Mutations in a minibinder against a DUF177 domain-containing protein

The target was a DUF177 domain-containing protein from Acidimicrobiales, or possibly one domain of it: MARLQALRINSRELLREPGLQKHVDFTVSASDLGVDDERIVGDVSIDLTATSGVDSVVVHGTVRMPWKAQCRRCLTDLDGTASIEVDEVYQTAAEMGPDDDAFPIESDQIDLVPAVREHLLLELPDDVLCREACAGICPVCGVDLNTGSCDCDTSVRDERWAALDDLRLDD

The starting design was a helical minibinder of 79 residues: SEEARAERIQARRYLRLIAKIIEREFRAIGELELFEAYLREMERVFRRLEGGENFAERMLAVARFFVREARRIRRRRLD

Predicted complex (target, then binder):
């Protein structure tokens, strides 16, 4: 709650004249932003600049989201950082028309949290591969076929159970 | 009605954000004409969702579906 005050900008001061700027450089957990997803690991880095126009404020910058995932074929743990460009417009409700897609300025505040949250939710990694031609894992022994090999025959039954078939017949 | 207006505004924001992401995917494979057809389909689906219950939640789910499918198309073309 108090920690998110860095993500609120006083619009009245910015809108005193066009071209005024406020820079926000802030680091916060995804859960504090209302994003509960296990793929996001560590803090989100927010580097945004709000620039006033005549009746609006343009927010531009970068949000960096550290992530973890598993390769969908070999299950190797992968990590990285998504660098997300933010380009958003804030307007008072009185200035917004029915076809606008801007964020609202309410109570003379520009709240960056919803803008950051929407970008995080849409940029989450899906279907991640460790490499383009990932070979996957052996379904029998679980070895990573990108870094090792095995003698497993994936087309036949385990011979231990074949012997049991013979035992079924004797009684 | 004010909730309905806010939901339409949010839906247009999701469309803009998704279009940016999906353009990136189709540009990587040189298929910008396919991107335009894909956008029209997304807009049609989003229009059908307007005014329904749990609109914001359903919009997010549909948005993520279209992003996921665009990424799948890119991978298939690059394989």
């Amino acid at each position: 709650m108090a920690r998110l005050q860095a993500l609120r900008i006083n619009s009245r001061e910015l809108l005193r004249e066009p071209g005024l700027q406020k820079h926000v450089d802030f680091t916060v957990s995804a859960s504090d932003l209302g994003v509960d997803d296990e793929r996001i690991v560590g803090d989100v880095s927010i580097d945004l600049t709000a620039t006033s126009g005549v009746d609006s404020v343009v927010v531009h910058g970068t949000v960096r989201m550290p992530w973890k995932a598993q390769c969908r074929r070999c299950l190797t743990d992968l990590d990285g950082t998504a660098s997300i460009e933010v380009d958003e417009v804030y307007q008072t409700a009185a200035e917004m028309g029915p076809d606008d897609d801007a964020f609202p300025i309410e109570s003379d505040q520009i709240d960056l949290v919803p803008a950051v949250r929407e970008h995080l939710l849409l940029e989450l990694p899906d279907d991640v591969l460790c490499r383009e031609a990932c070979a996957g894992i052996c379904p029998v022994c679980g070895v990573d076929l990108n870094t090792g090999s095995c003698d497993c025959d994936t087309s036949v039954r385990d011979e231990r159970w074949a012997a049991l078939d013979d035992l079924r017949l004797d009684d | 009605s004010e909730e309905a207006r806010a939901e339409r505004i949010q839906a247009r924001r999701y469309l803009r954000l998704i279009a940016k992401i999906i353009e990136r995917e189709f540009r990587a494979i040189g298929e910008l004409e396919l991107f335009e057809a894909y956008l029209r389909e997304m807009e049609r689906v989003f229009r059908r969702l307007e005014g329904g219950e749990n609109f914001a939640e359903r919009m997010l789910a549909v948005a993520r579906f279209f992003v996921r499918e665009a990424r799948r198309i890119r991978r298939r073309r690059l394989d």

The site combined a small hydrophobic patch with acidic flanks. A target helix presented L121 and L122 alongside E118, H119 and E123. On one side lay strand residue E88 and the loop from M96 to F103, and on the other the loop carrying D126 and D127. Binder helix 1 ran from the first loop to the target helix, and binder helix 3 reached from L121 along the second loop.

The structures and binding effects described here all came from computation, and none was measured. Each candidate was made from the current lead, meaning the best design up to that point, and compared with it. Mutations always refer to the binder, and any residue numbered above 79 belongs to the target.

1. The R71H variant was predicted to bind less tightly than the starting design. Binder R71, on helix 3, had donated a hydrogen bond to the backbone of target L124. The variant could not be placed reliably on the target, but histidine is shorter and mostly uncharged, so it may have fallen short of that backbone. The starting design remained the current lead.

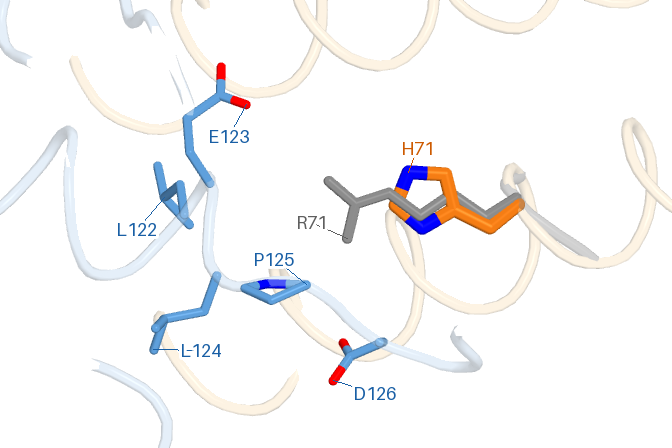
R71H laid onto the earlier pose near target E123, L124 and D126, with the old side chain gray, the new one orange and target residues blue. In every panel, a dashed line is a polar contact in that particular model; the text follows the consensus of the predictions, so the two can differ.

2. Following R12K+R68N, predicted binding was reduced. Binder R12 had hydrogen-bonded to the backbone of target P98 and D100 and rested against D99 and D101, whereas binder R68 only grazed D126 and D127. No dependable pose emerged. Lysine keeps the charge but lacks arginine's broad, flat array of donors, which made R12K the likelier cause, although the two mutations were never separated. Neither was kept.

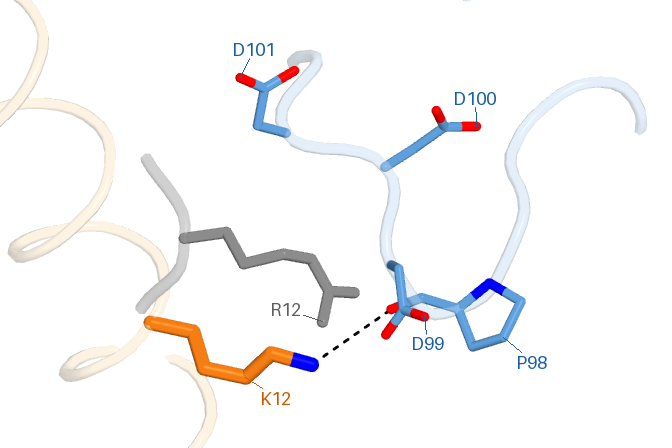
R12K beside target P98, D99, D100 and D101.

3. Introducing R16H+K20N lowered predicted binding. Binder R16 had formed salt bridges with target E88 and D101 and a hydrogen bond to the D101 backbone, while binder K20 reached the backbone of E85. The new arrangement was uncertain, but replacing long cations with shorter, largely neutral side chains probably suited this acidic surface poorly. The pair was dropped.

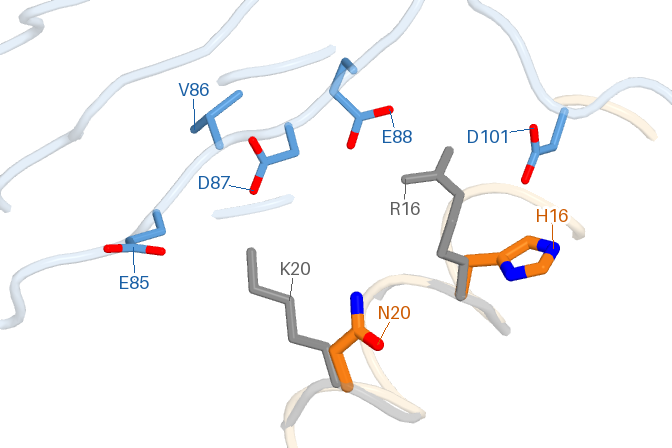
R16H+K20N laid onto the earlier pose, with target E85, D87, E88 and D101.

4. The R13K+I18M variant was computed to bind less tightly than the current lead and was set aside. Binder R13 had tied the target's loop and helix together, lying against D101 and F103, hydrogen-bonding to the A102 backbone and pairing with E118. Binder I18 had sat against target L122. With no trustworthy model of the complex, this candidate alone could not show which mutation mattered.

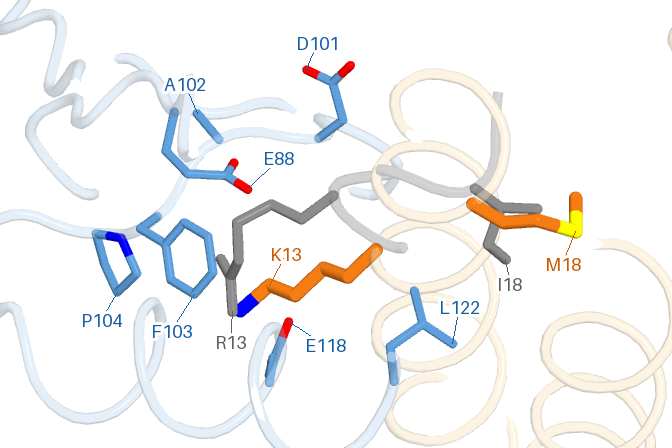
R13K+I18M among target D101, A102, F103, E118 and L122.

5. Following I9K+L17H, modelled binding was reduced. Binder I9 had leaned on target M96, and binder L17 on H119 and L122. The variant's position was unresolved. A polar imidazole would plausibly cover L122 less well than leucine did, though the lysine could also have contributed. Both were discarded.

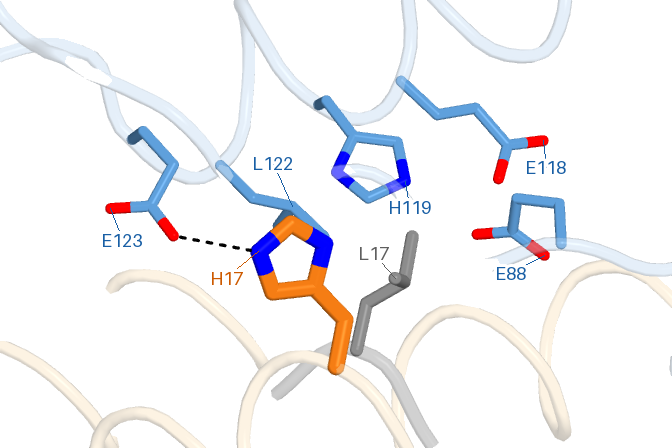
L17H facing target E118, H119, L122 and E123.

6. Introducing R13K alone was predicted to lower binding, so arginine stayed. The loss therefore needed no accompanying change at binder position 18. Although no reliable pose was available, the result suggested that charge was not enough here: a guanidinium can lie against target F103 while donating to A102 and E118, a combination that lysine's amine would struggle to reproduce.

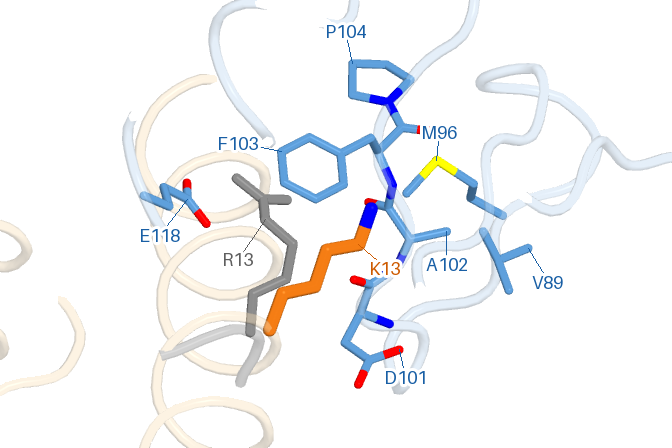
R13K laid onto the earlier pose, with target D101, A102, F103 and E118.

7. The R71S variant was expected to bind less tightly than the current lead and was not retained. Its docking was ambiguous, but serine is much too short to stand in for arginine at the backbone of target L124. As with histidine, the likely cost was reach, positive charge near an acidic loop, or both.

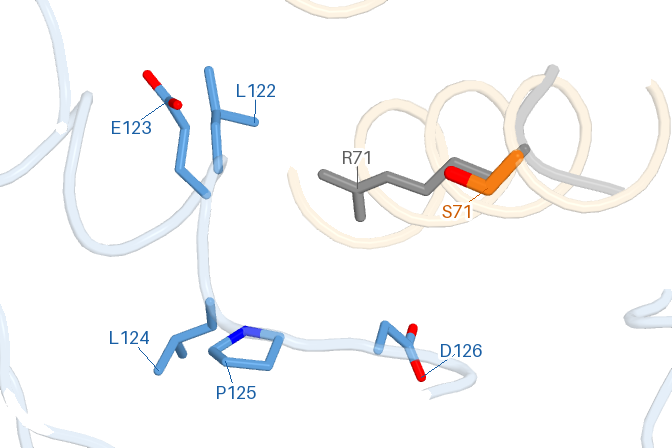
R71S near target E123, L124, P125 and D126.

8. Following I9R, predicted binding was enhanced. The arginine preserved isoleucine's contact with target M96 and also lay against D100. Its aliphatic stem and charged tip seemed well matched to a methionine set in an acidic loop. Further away, binder L60 gained contact with target L122, binder F65 with L164 and binder R71 with D127, so the benefit may not have been purely local. This candidate became the current lead.

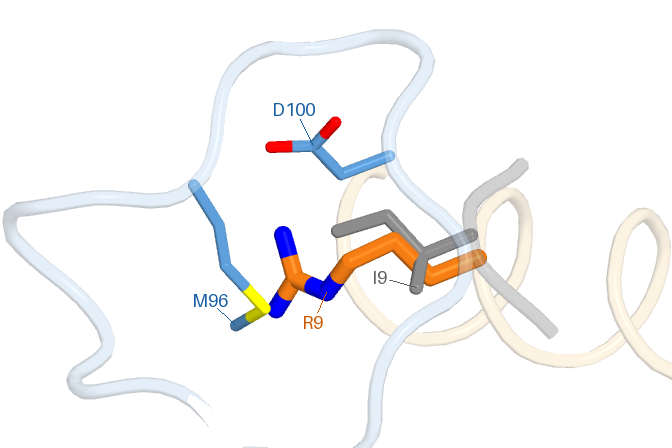
I9R with target M96 and D100, the earlier binder laid onto the variant's pose.

9. Introducing R13L+I21H+L34I+R75Y sharply lowered predicted binding. Leucine could supply neither the salt bridge nor the hydrogen bond of binder R13. In the current lead, binder I21 had also contacted target L122 and E123, binder L34 had met W161, and binder R75 had bonded to the D127 backbone while resting on L129. The variant gave no credible pose and was rejected. Removing arginines from both flanks probably hurt, but the loss could not be apportioned.

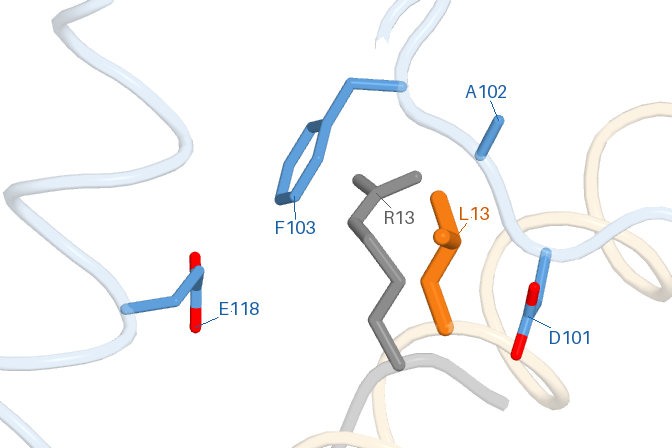
R13L beside target D101, A102, F103 and E118.

10. The L17I variant was predicted to bind more tightly than the current lead. Isoleucine touched the same target residues as leucine, H119 and L122. Binder Y14 picked up contact with L122, while binder R9 lost D100 and binder R12 lost its packing and backbone hydrogen bond at D99. The branching of isoleucine may have fitted the target helix better, but the contacts did not clearly explain the gain. L17I was carried forward with I9R.

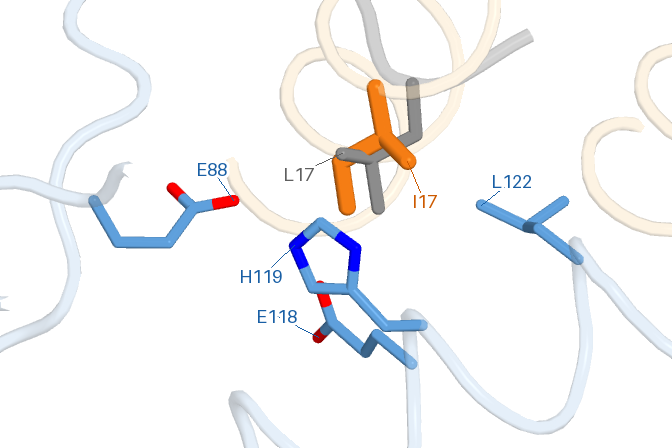
L17I with target E88, E118, H119 and L122.

11. Following I21L+L49F, computed binding was greatly reduced, and both mutations were abandoned. Binder I21 had rested against target E123, while binder L49, on helix 2, had no consistent contact with the target. The new complex could not be modelled with confidence. A changed shape at position 21 or extra bulk among the binder's own helices might have been responsible, but the contacts left so large a loss unexplained.

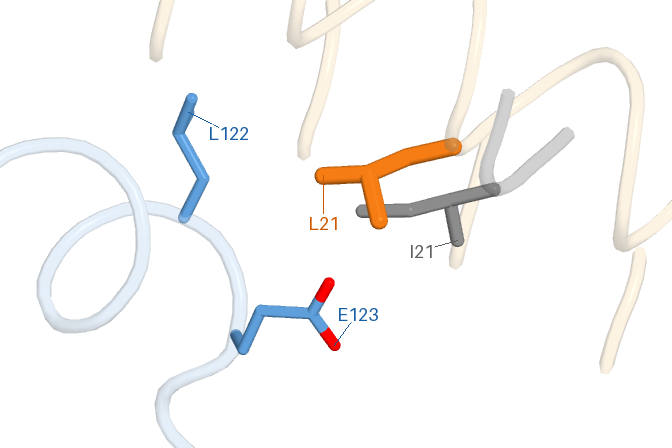
I21L laid onto the earlier pose beside target L122 and E123.

12. Introducing E41A lowered modelled binding. Binder E41, on helix 2, had only brushed target R168. Alanine made no lasting contact, and binder I17 gained one with target E123. A weak attraction between glutamate and arginine may have been lost, or the binder's own structure affected, though the contacts offered little evidence either way. The glutamate was retained.

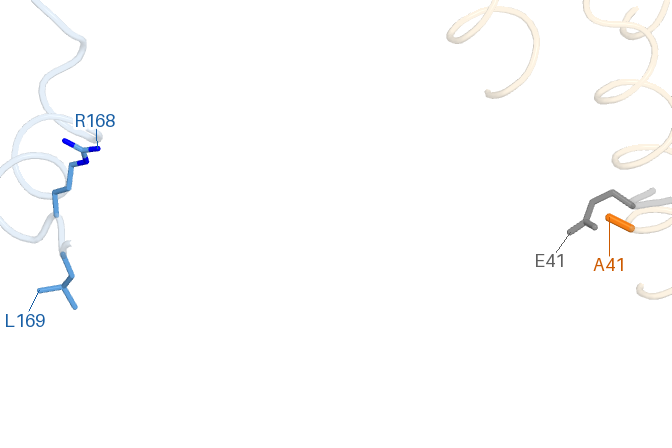
E41A near target R168 and L169.

13. The I21K+A63L variant was predicted to bind far less tightly than the current lead. Binder K21 kept the contact with target E123 and added a salt bridge, while binder L63 had no steady partner where alanine had grazed L122. Binder R64 gained bonds to the L124 backbone and to D126, and binder R75 lost its hydrogen bond to the D127 backbone. New salt bridges thus did not ensure a better prediction. A charge beside the hydrophobic patch or crowding by leucine may have outweighed them, and neither mutation was kept.

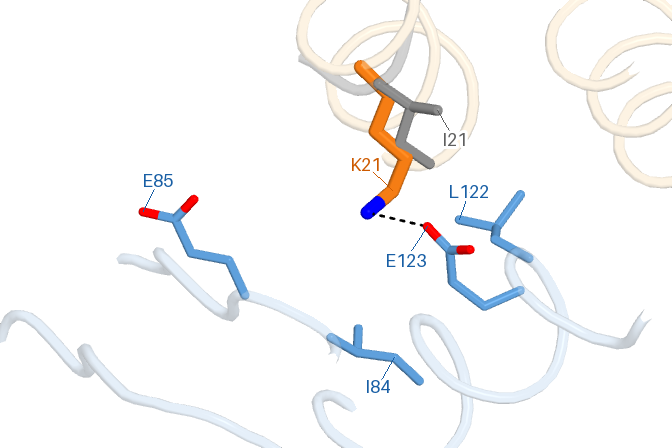
I21K among target I84, E85, L122 and E123.

14. Following L60K, predicted binding was reduced. Binder L60 had nestled against target L121 and L122, whereas lysine made only glancing contact with them. This single mutation suggested that the leucine pair needed a nonpolar partner, presumably because a charged amine is costly to remove from water. Leucine stayed.

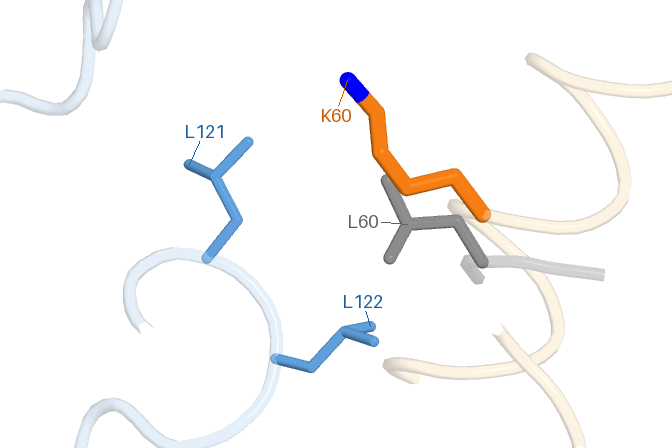
L60K opposite target L121 and L122.

15. Introducing Q10L+R16K+K20A+D79N was computed to lower binding greatly. Binder R16 had still been bridging target E88 and D101. Binder Q10 and K20 had lightly touched E118 and D87, respectively, and binder D79 had sat near the similarly charged E132. No convincing pose was found. As in candidate 3, changes at positions 16 and 20 were reasonable suspects, but none of the mutations was isolated. The current lead was unchanged.

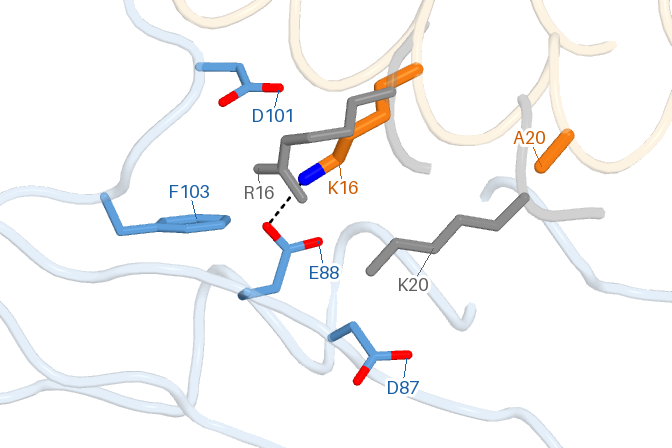
R16K+K20A with target D87, E88, D101 and F103.

16. The R71E variant was modelled as binding less tightly than the current lead. By then binder R71 only skimmed target E123, L124 and D126, and glutamate in turn scarcely reached D127. With so little direct contact at stake, electrostatics seemed the best explanation, since a negative charge now faced an acidic loop. Histidine, serine and glutamate had all given up the positive charge here, and arginine was again retained.

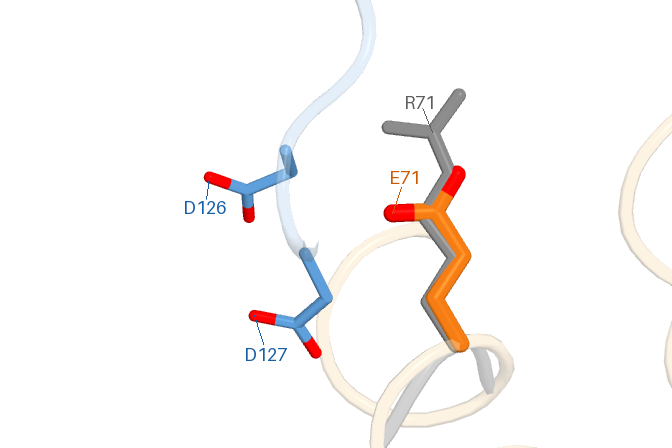
R71E near target D126 and D127, the earlier binder laid onto the variant's pose.

17. Following I18A+D79Q, predicted binding was enhanced. At the binder's C terminus, neutral glutamine settled against target E132, where aspartate had brought two negative charges together. Binder A18 retained only a trace of isoleucine's contact with L122, but binder I21 now met that leucine, and binder R24 and R68 formed salt bridges with E123 and D127, respectively. Relief of repulsion and a reseating of helix 1 were both plausible causes. The pair entered the current lead together.

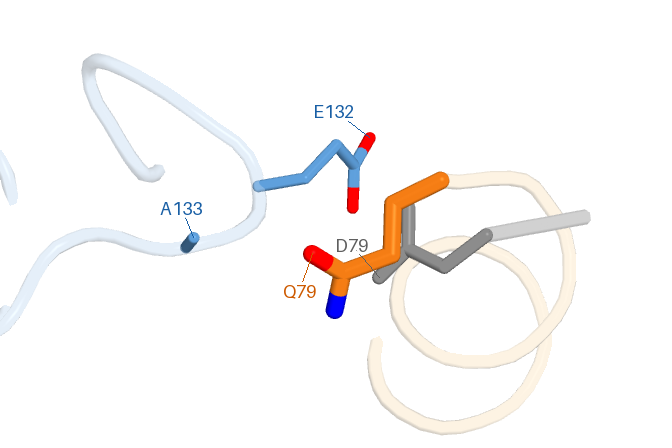
D79Q beside target E132 and A133.

18. Introducing I17M+V45E+A63V+R72E raised predicted binding. Binder R72 had paired with target D127 but also lay close to the target's own R72, and binder E72 turned that repulsion into a salt bridge. Binder M17 kept the contacts with H119 and L122, binder V63 grazed L122 as alanine had, and binder position 45 still had no regular partner. Binder Q10 gained a hydrogen bond and packing with E118, and binder R9 reached D101. In exchange, binder Y14 left L122, I21 left E123, and R16 lost its bond to the D101 backbone. The charge reversal was the easiest change to rationalize, but it was not tested alone, and all four were kept.

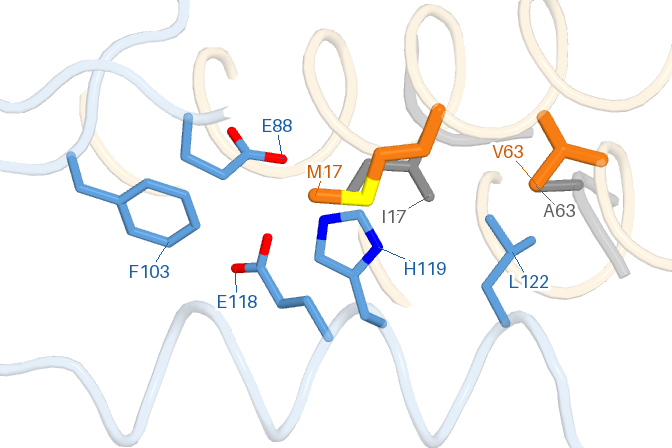
I17M+A63V with target F103, E118, H119 and L122.

Candidate 18 was the best design overall, with a confidently modelled interface and far better predicted binding than the start. It differed from the start by I9R+L17M+I18A+V45E+A63V+R72E+D79Q: SEEARAERRQARRYLRMAAKIIEREFRAIGELELFEAYLREMEREFRRLEGGENFAERMLAVVRFFVREAREIRRRRLQ

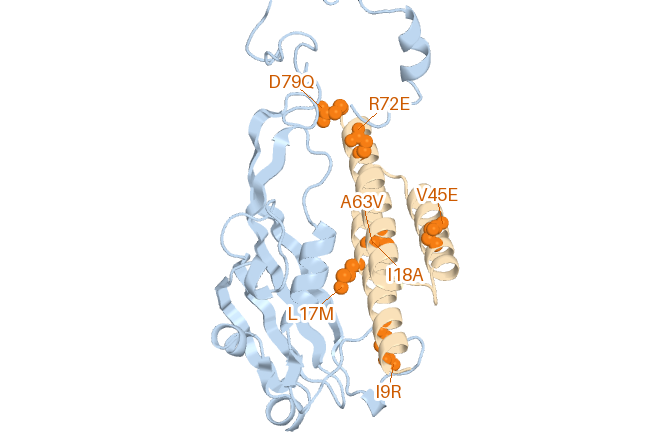
The whole final complex, with the target pale blue, the binder pale orange and the side chains that differ from the start as orange spheres.

Taken together, the predictions favored a binder that covered the target's leucine pair with nonpolar side chains and met its acidic flanks with arginines. On binder helix 1, arginine was preferred to isoleucine at position 9, beside target M96 and D100, and even to lysine at position 13, between F103 and E118. Binder R12 and R16 extended this network to D99, E88 and D101, although they were tested only in combinations. At the hydrophobic center, the predictions favored leucine at binder position 60 and isoleucine or methionine at 17, the methionine being supported only as part of a group. Isoleucine at 21 appeared worth preserving, while position 18 could be as small as alanine.

Along binder helix 3, the favored design placed R64 against the target backbone and D126, R68 against D127, R71 against E123 and R75 against E132. It also matched local charge, with glutamate at binder position 72 opposite target R72 and a neutral glutamine at 79 beside E132. The predictions argued against shortening or neutralizing the arginines at 13 and 71, and probably those at 12 and 16, against putting charged groups on the leucine patch, and against judging a mutation by an added salt bridge alone.